A lone methionine sits among leucines, valines and alanines on a largely helical patch of Ribonuclease 3 from Caulobacter vibrioides, an enzyme that cuts double-stranded RNA. That patch, in the RNase III domain, is the site for this nanobody design. All structures and outcomes here are what a structure prediction model expects, and real binding may differ.

The target: VGDLERRIGHRFEDRELLERALTHASVGDGAKKVRDNEVLEFIGDRVLGLLAAEALAQRFPKAKEGELAPRLNALVSRETCARVARKAELGPALRLSASSSKIGGRETDSILAGATEALMAALYQDGG

The starting nanobody: EVQLVESGGGLVQAGGSLRLSCVASGITRKGRFSAWYRQPPGNERDWVATIIFLFSVFADSVKGRFTVSRDNAKNTLYLQMNSLEPEDTATYYCWDYKNQIWGQGTLVTVSS

Folding the sequences together gives this model.
Amino acid sequence: VGDLERRIGHRFEDRELLERALTHASVGDGAKKVRDNEVLEFIGDRVLGLLAAEALAQRFPKAKEGELAPRLNALVSRETCARVARKAELGPALRLSASSSKIGGRETDSILAGATEALMAALYQDGG
Amino acid sequence: EVQLVESGGGLVQAGGSLRLSCVASGITRKGRFSAWYRQPPGNERDWVATIIFLFSVFADSVKGRFTVSRDNAKNTLYLQMNSLEPEDTATYYCWDYKNQIWGQGTLVTVSS
Repeated sequence: VGDLERRIGHRFEDRELLERALTHASVGDGAKKVRDNEVLEFIGDRVLGLLAAEALAQRFPKAKEGELAPRLNALVSRETCARVARKAELGPALRLSASSSKIGGRETDSILAGATEALMAALYQDGG
Repeated sequence: EVQLVESGGGLVQAGGSLRLSCVASGITRKGRFSAWYRQPPGNERDWVATIIFLFSVFADSVKGRFTVSRDNAKNTLYLQMNSLEPEDTATYYCWDYKNQIWGQGTLVTVSS
């Protein structure tokens, strides 16, 4: 976890927020008592979308929406988010159920992409 | 008062590397996004890279050669420039989207 913080350039003040961002829904496996990263993923998708849209508008100040939308979609795609997760080595830091881990969940694009978005929300909320 | 100060520029031979730093003072960095731009002599400022938390996007001309990173504890944004070419000669600026401010720039000269 400390190595992850070094790789992303932010040391979390709210450690439980980081732990939650890294906890996949499989850990609860329907138990509802585990604070997993699903709500953070929902929030992070919007944070990423907002910030990416702002960055694109600044980069292309004369572009119309029709020109910006394809760029936004590519920038925030699930493929891009999974690639970001792999570069940051999120897989080893994730908390998954034993069964999900055994079938390769730490390398699954959808799990990794969701973790990226959850971590984005956590960074946003922790001021990182 | 909020300020950005770039450093690390200098003279380097083609093929060499430099690491630029952008230190923010007076800013509470809420991890939104920041950017690097460069202004070649006699030309307009060109976009180099944008950093959005974990994401980074680069201009095609520098893709694969430049990388970005940050250290929030030091309020510092880094630009690592490898395999430098004479065309990379420029004054490099960092830009902070939250405060809408530029740094004063650091000159990079790449000799052939």

Residues are numbered sequentially along each chain, without an antibody numbering scheme. At the start, the binder's CDR2 loop lays I52, F53, L54, F55 and V57 on the target's nonpolar surface, around that methionine, M120. From CDR1, R32 and F33 meet the target's L51. In the framework, W47 rests on the target's R59, and N72 hydrogen bonds to its G9 and H10. Each trial makes one or more swaps in the running best and is compared with it.

What happens when CDR2 takes I52V, F53T and L54V together? The combination is computed to be strongly unfavorable, and the starting design stays. The original side chains cover the target's L51, A52, M120, L123, I8 and V84, among others, while the variant has no reliable pose. All three replacements are smaller, so lost nonpolar coverage is a likely cause, though no single swap can be blamed.

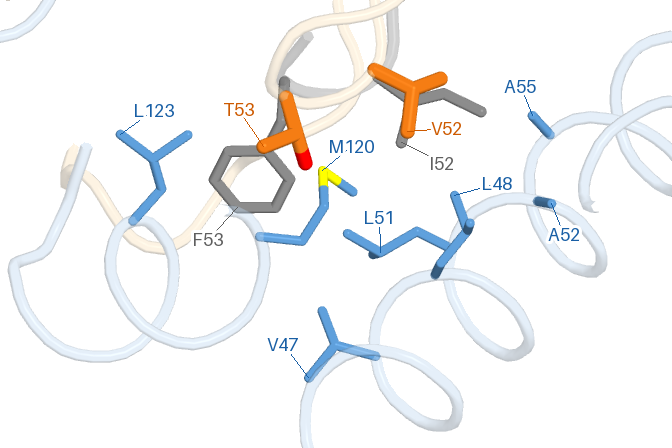
F53T and I52V, with the variant laid onto the earlier pose near the target's L51, A52 and M120; old side chains are gray, new ones orange and target residues blue. The close-ups each come from a single predicted structure, whose polar contacts are dashed; the discussion ignores those that don't recur across predictions.

How does R32L fare in CDR1? It is computed to be about neutral and is not kept. Arginine touches the target's L51, and leucine keeps that contact while adding L123 and Y124. Meanwhile the binder's I52 loses the target's A52, so the gain and the loss may offset each other.

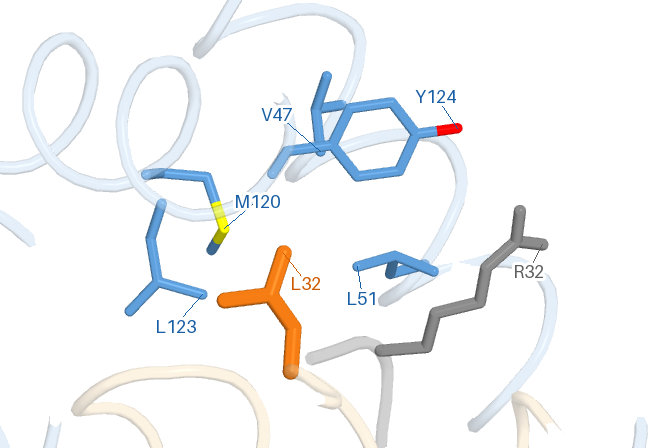
R32L beside the target's L51, L123 and Y124.

What about F33Q, next door? This swap is computed to be favorable and becomes the running best. Phenylalanine lies against the target's L51, E54 and A55. Glutamine still leans on L51, but also hydrogen bonds to its backbone and to E54, and the binder's W95 gains a hydrogen bond to the target's Q58. Position 33 sits where nonpolar surface meets polar groups, and an amide may serve that border better than an aromatic ring.

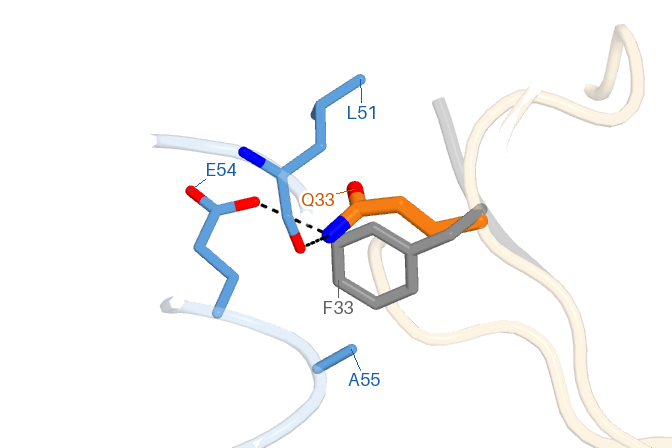
F33Q with the target's L51, E54 and A55.

Does L54I make a difference? The computed effect is essentially neutral, so leucine stays. It contacts the target's I8, V84, L119, M120 and L123, whereas isoleucine reaches only I8, V84 and L119. The two have the same size and similar chemistry, which may be why the change in branching is tolerated.

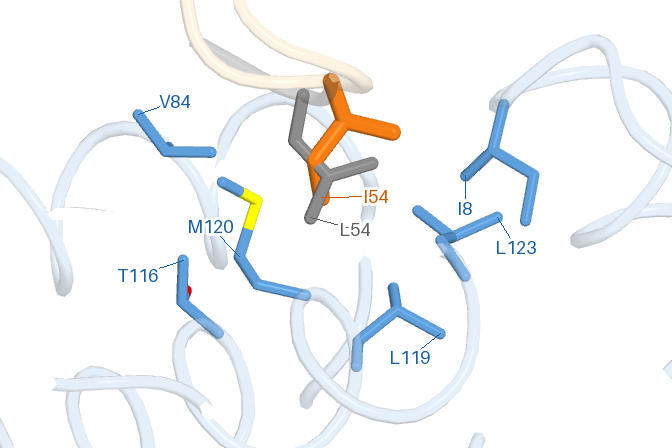
L54I among the target's I8, V84, L119, M120 and L123.

What comes of pairing K30R with R32Y? Together they are computed to be unfavorable, and both are dropped. At position 30, lysine and arginine alike only graze the target's G127 and G128. In the running best, R32 lies against the target's Y124, but tyrosine finds no lasting contact. That loss could explain the result, although the swaps are not tested separately.

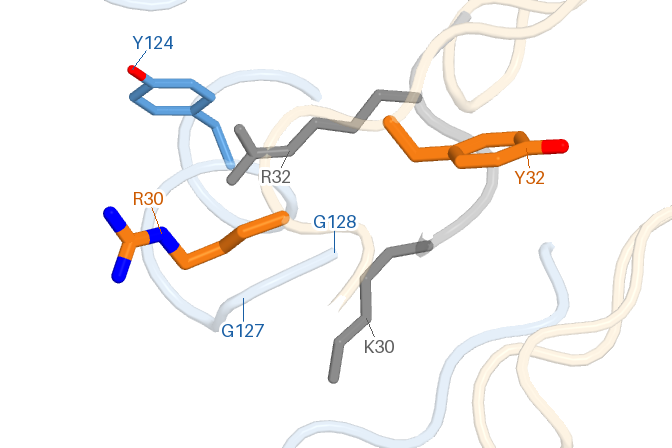
R32Y and K30R near the target's Y124, G127 and G128.

What does a hydroxyl do, added through F53Y? The swap is computed to be roughly neutral, leaving the running best unchanged. Tyrosine keeps phenylalanine's contacts with the target's L51, M120 and L123, but gives up Y124 and G128. Elsewhere the binder's R32 picks up the target's L51, and W95 loses its hydrogen bond to the target's Q58. The retained contacts may be the ones that matter most at position 53.

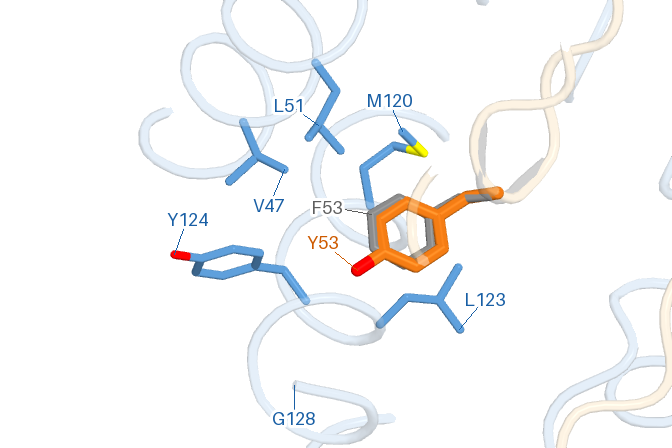
F53Y with the target's L51, M120, L123, Y124 and G128.

How do F53L and the CDR3 swap Y97H work together? The pair is computed to be favorable, and both are carried forward. Leucine holds the target's L51, M120 and L123 while letting go of Y124 and G128, so an aromatic ring appears unnecessary here. Y97 had rested on the target's A55 and Q58, with a backbone hydrogen bond to Q58, and histidine lies against its E54 instead. The binder's Q33 gains a hydrogen bond to the backbone of the target's A55, while L54 loses the target's V84. These mixed changes do not reveal which swap is responsible.

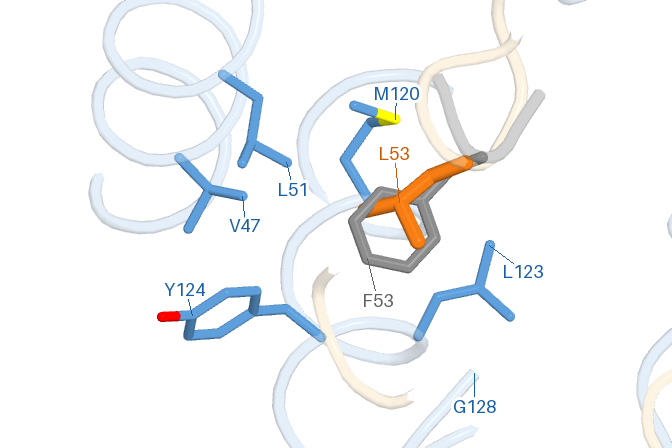
F53L with the target's L51, M120, L123 and Y124.

What if two serines come in, as F55S and H97S? The result is computed to be very unfavorable, and neither is kept. F55 spans the target's L48, T80, C81, V84, T116 and M120, and H97 touches its E54. With the serines, the model cannot place the binder with confidence. A small polar side chain would leave much of the surface under F55 uncovered, though the change at 97 may contribute too.

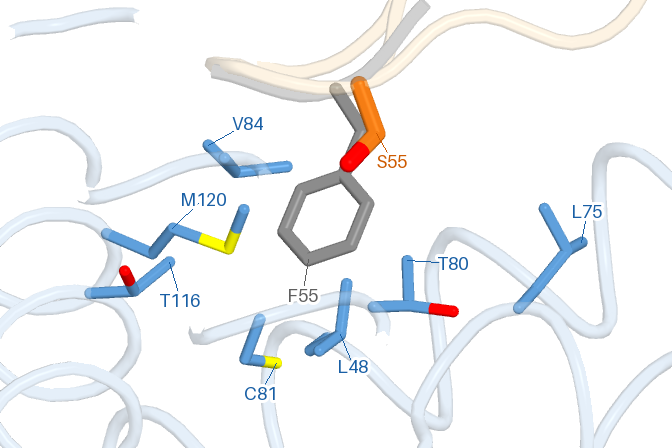
F55S near the target's L48, T80, C81, V84, T116 and M120.

And three leucines, through R32L, Q33L and F55L? This set is computed to be favorable and gives a new running best. R32 by now has no stable contact, whereas L32 reaches the target's L123 and Y124. L33 trades glutamine's hydrogen bonds for nonpolar contact with the target's L51 and A55. L55 keeps the target's T80 and V84 and adds L75, giving up the rest of phenylalanine's footprint.

Neighbors adjust too. The binder's L53 gains the target's V47 and L48, and H97 hydrogen bonds to its E54, while the binder's R70 and N72 lose hydrogen bonds to the backbone of the target's G128. The leucines may fit the helices better as a group. R32L alone was neutral in an earlier design, and none of the three can take individual credit.

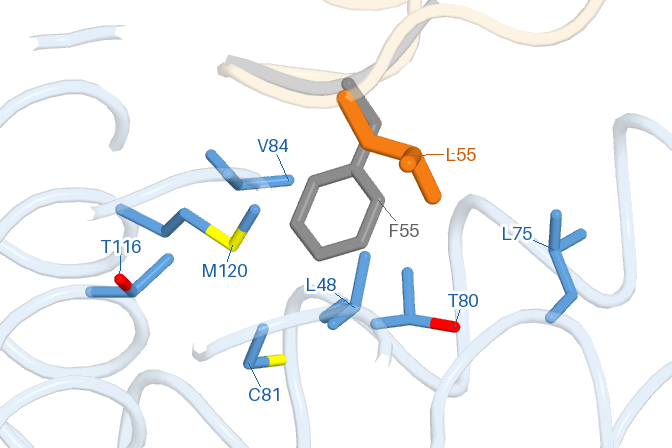
F55L among the target's L48, L75, T80, V84 and M120.

What does a charge do at position 53, with L53R? It is computed to be highly unfavorable, so leucine remains. L53 is surrounded by the target's V47, L48, L51, M120 and L123, and the arginine variant yields no trustworthy pose. Those residues offer nothing to balance a positive charge, which probably makes arginine costly to bury.

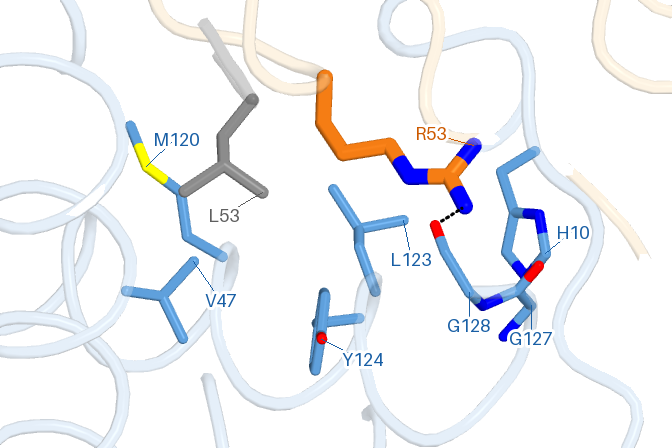
L53R near the target's V47, M120, L123 and Y124.

What follows from removing a side chain with L33G? The swap is computed to be unfavorable and is discarded. Leucine touches the target's L51 and A55, and glycine makes no consistent contact. The effect extends into CDR2, where L53 loses the target's V47 and L48, and L55 loses its T80. A side chain at 33 may therefore help seat the neighboring loop, and glycine's flexibility could add to the cost.

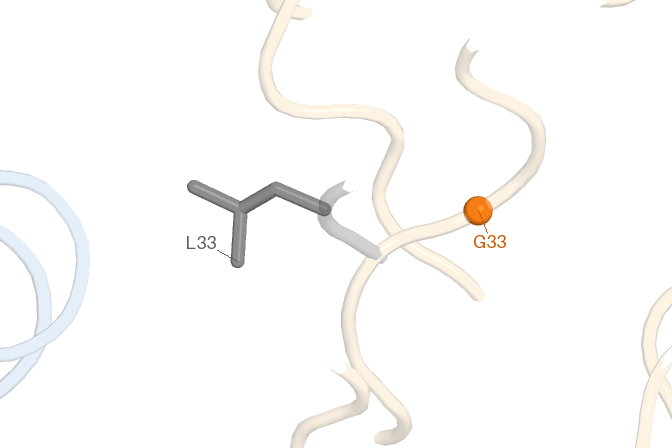
L33G, with the old binder laid onto the new pose and no target residue close enough to be drawn.

How about the larger ring system of L53W? The computed outcome is strongly unfavorable, and the running best stands. Tryptophan keeps the target's M120 and L123 but leaves V47, L48 and L51. It reaches instead to the target's I8, V84, T116 and L119, and hydrogen bonds to the backbone of I8.

The binder's L54 loses the target's I8 and L119 while gaining V84. Its I52 loses the target's A55, and its L32 gains the target's L51. Since phenylalanine and tyrosine were accommodated earlier, tryptophan seems to exceed the available space and intrude on its neighbor's. New contacts need not mean a better fit.

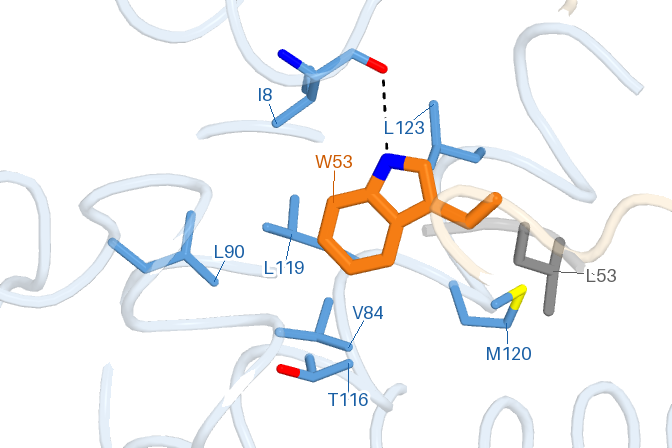
L53W with the target's I8, V84, T116, L119, M120 and L123.

What is the effect of L55T? On its own, this swap is computed to be sharply unfavorable, and it is not adopted. Leucine rests on the target's L75, T80 and V84, while with threonine no dependable pose emerges. Threonine is shorter and more polar, which suggests that position 55 needs the nonpolar reach that leucine and phenylalanine share.

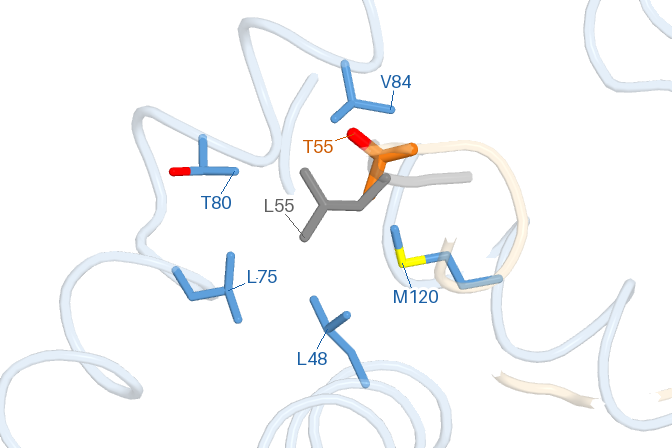
L55T, with the variant laid onto the earlier pose near the target's L75, T80 and V84.

Where do R29Y, L33F and L54M lead? The trio is computed to be very unfavorable and is set aside. Beforehand, R29 only brushes the target's G127, L33 meets its L51 and A55, and L54 sits against its I8, L119, M120 and L123. Afterward the binder's placement is uncertain. Phenylalanine at 33 was already outdone by glutamine, but the contacts cannot say which swap matters here.

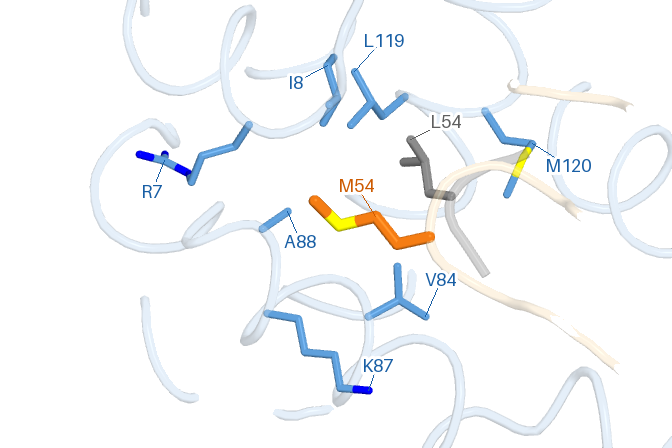
L54M near the target's I8, V84, L119 and M120.

How does the combination of L33V, L54F and H97R do? It is computed to be heavily unfavorable, so all three are left behind. V33 keeps the target's L51 but loses A55. F54 adds the target's V84 and T116 and loses L123. R97 forms a salt bridge with the target's E54 in place of histidine's hydrogen bond. The binder's L53 also loses the target's V47 and L48, as it did with L33G. Disturbed nonpolar packing may outweigh the salt bridge, but the individual effects are unresolved.

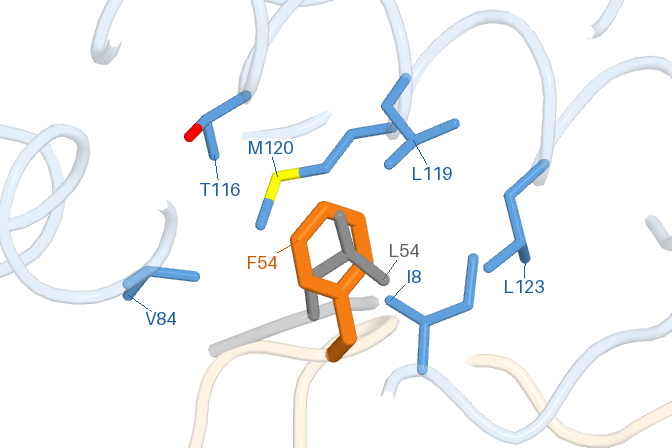
L54F among the target's I8, V84, T116, L119 and L123.

What happens with L53Q and L55R? This pair is computed to be strongly unfavorable and is not kept. The leucines cover a stretch running from the target's V47 and L51 to its L75 and V84, and without them the model settles on no convincing pose. The likely problem is polar and charged groups on a greasy surface, in line with L53R and L55T.

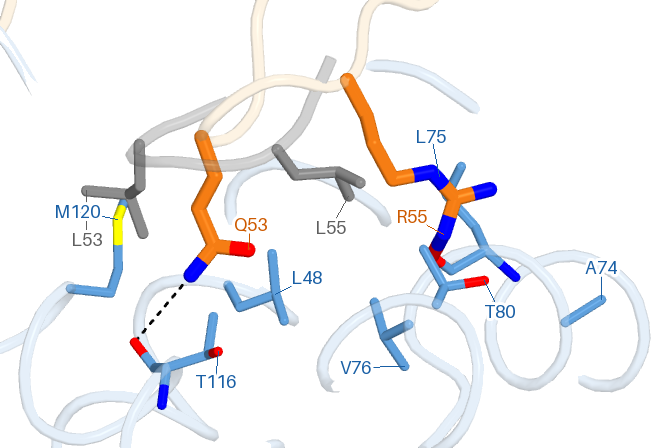
L53Q and L55R near the target's L48, L75, T80 and M120.

The best design overall is the one from the three-leucine trial, which differs from the start by R32L, F33L, F53L, F55L and Y97H. It is computed to be far more favorable than the starting nanobody, and its interface is predicted with confidence.

Its sequence: EVQLVESGGGLVQAGGSLRLSCVASGITRKGLLSAWYRQPPGNERDWVATIILLLSVFADSVKGRFTVSRDNAKNTLYLQMNSLEPEDTATYYCWDHKNQIWGQGTLVTVSS

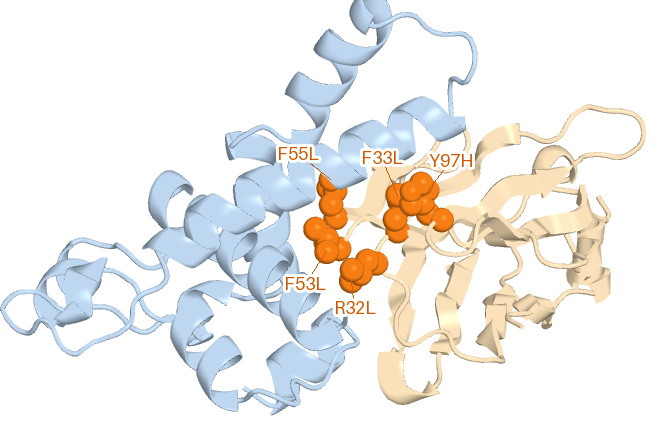
The whole final complex, with the target pale blue, the binder pale orange and side chains that differ from the start as orange spheres.

For this target, the predictions favor a run of medium-sized nonpolar side chains in CDR2. Binder position 53 does well with leucine against the target's V47, L48, L51, M120 and L123, and earlier designs accept phenylalanine or tyrosine. Position 54 takes leucine or isoleucine near the target's I8 and L119, and position 55 suits leucine or phenylalanine over its T80 and V84. The binder's I52 and V57 extend this surface.

Around that core, the predictions favor a side chain at binder position 33 that reaches the target's L51, with either glutamine or leucine serving. The best design also has L32 against the target's L123 and Y124, and H97 hydrogen bonded to its E54, though both arrived alongside other swaps. What the predictions argue against is arginine or tryptophan at 53, a short polar residue at 55, glycine at 33, and shrinking several CDR2 side chains at once.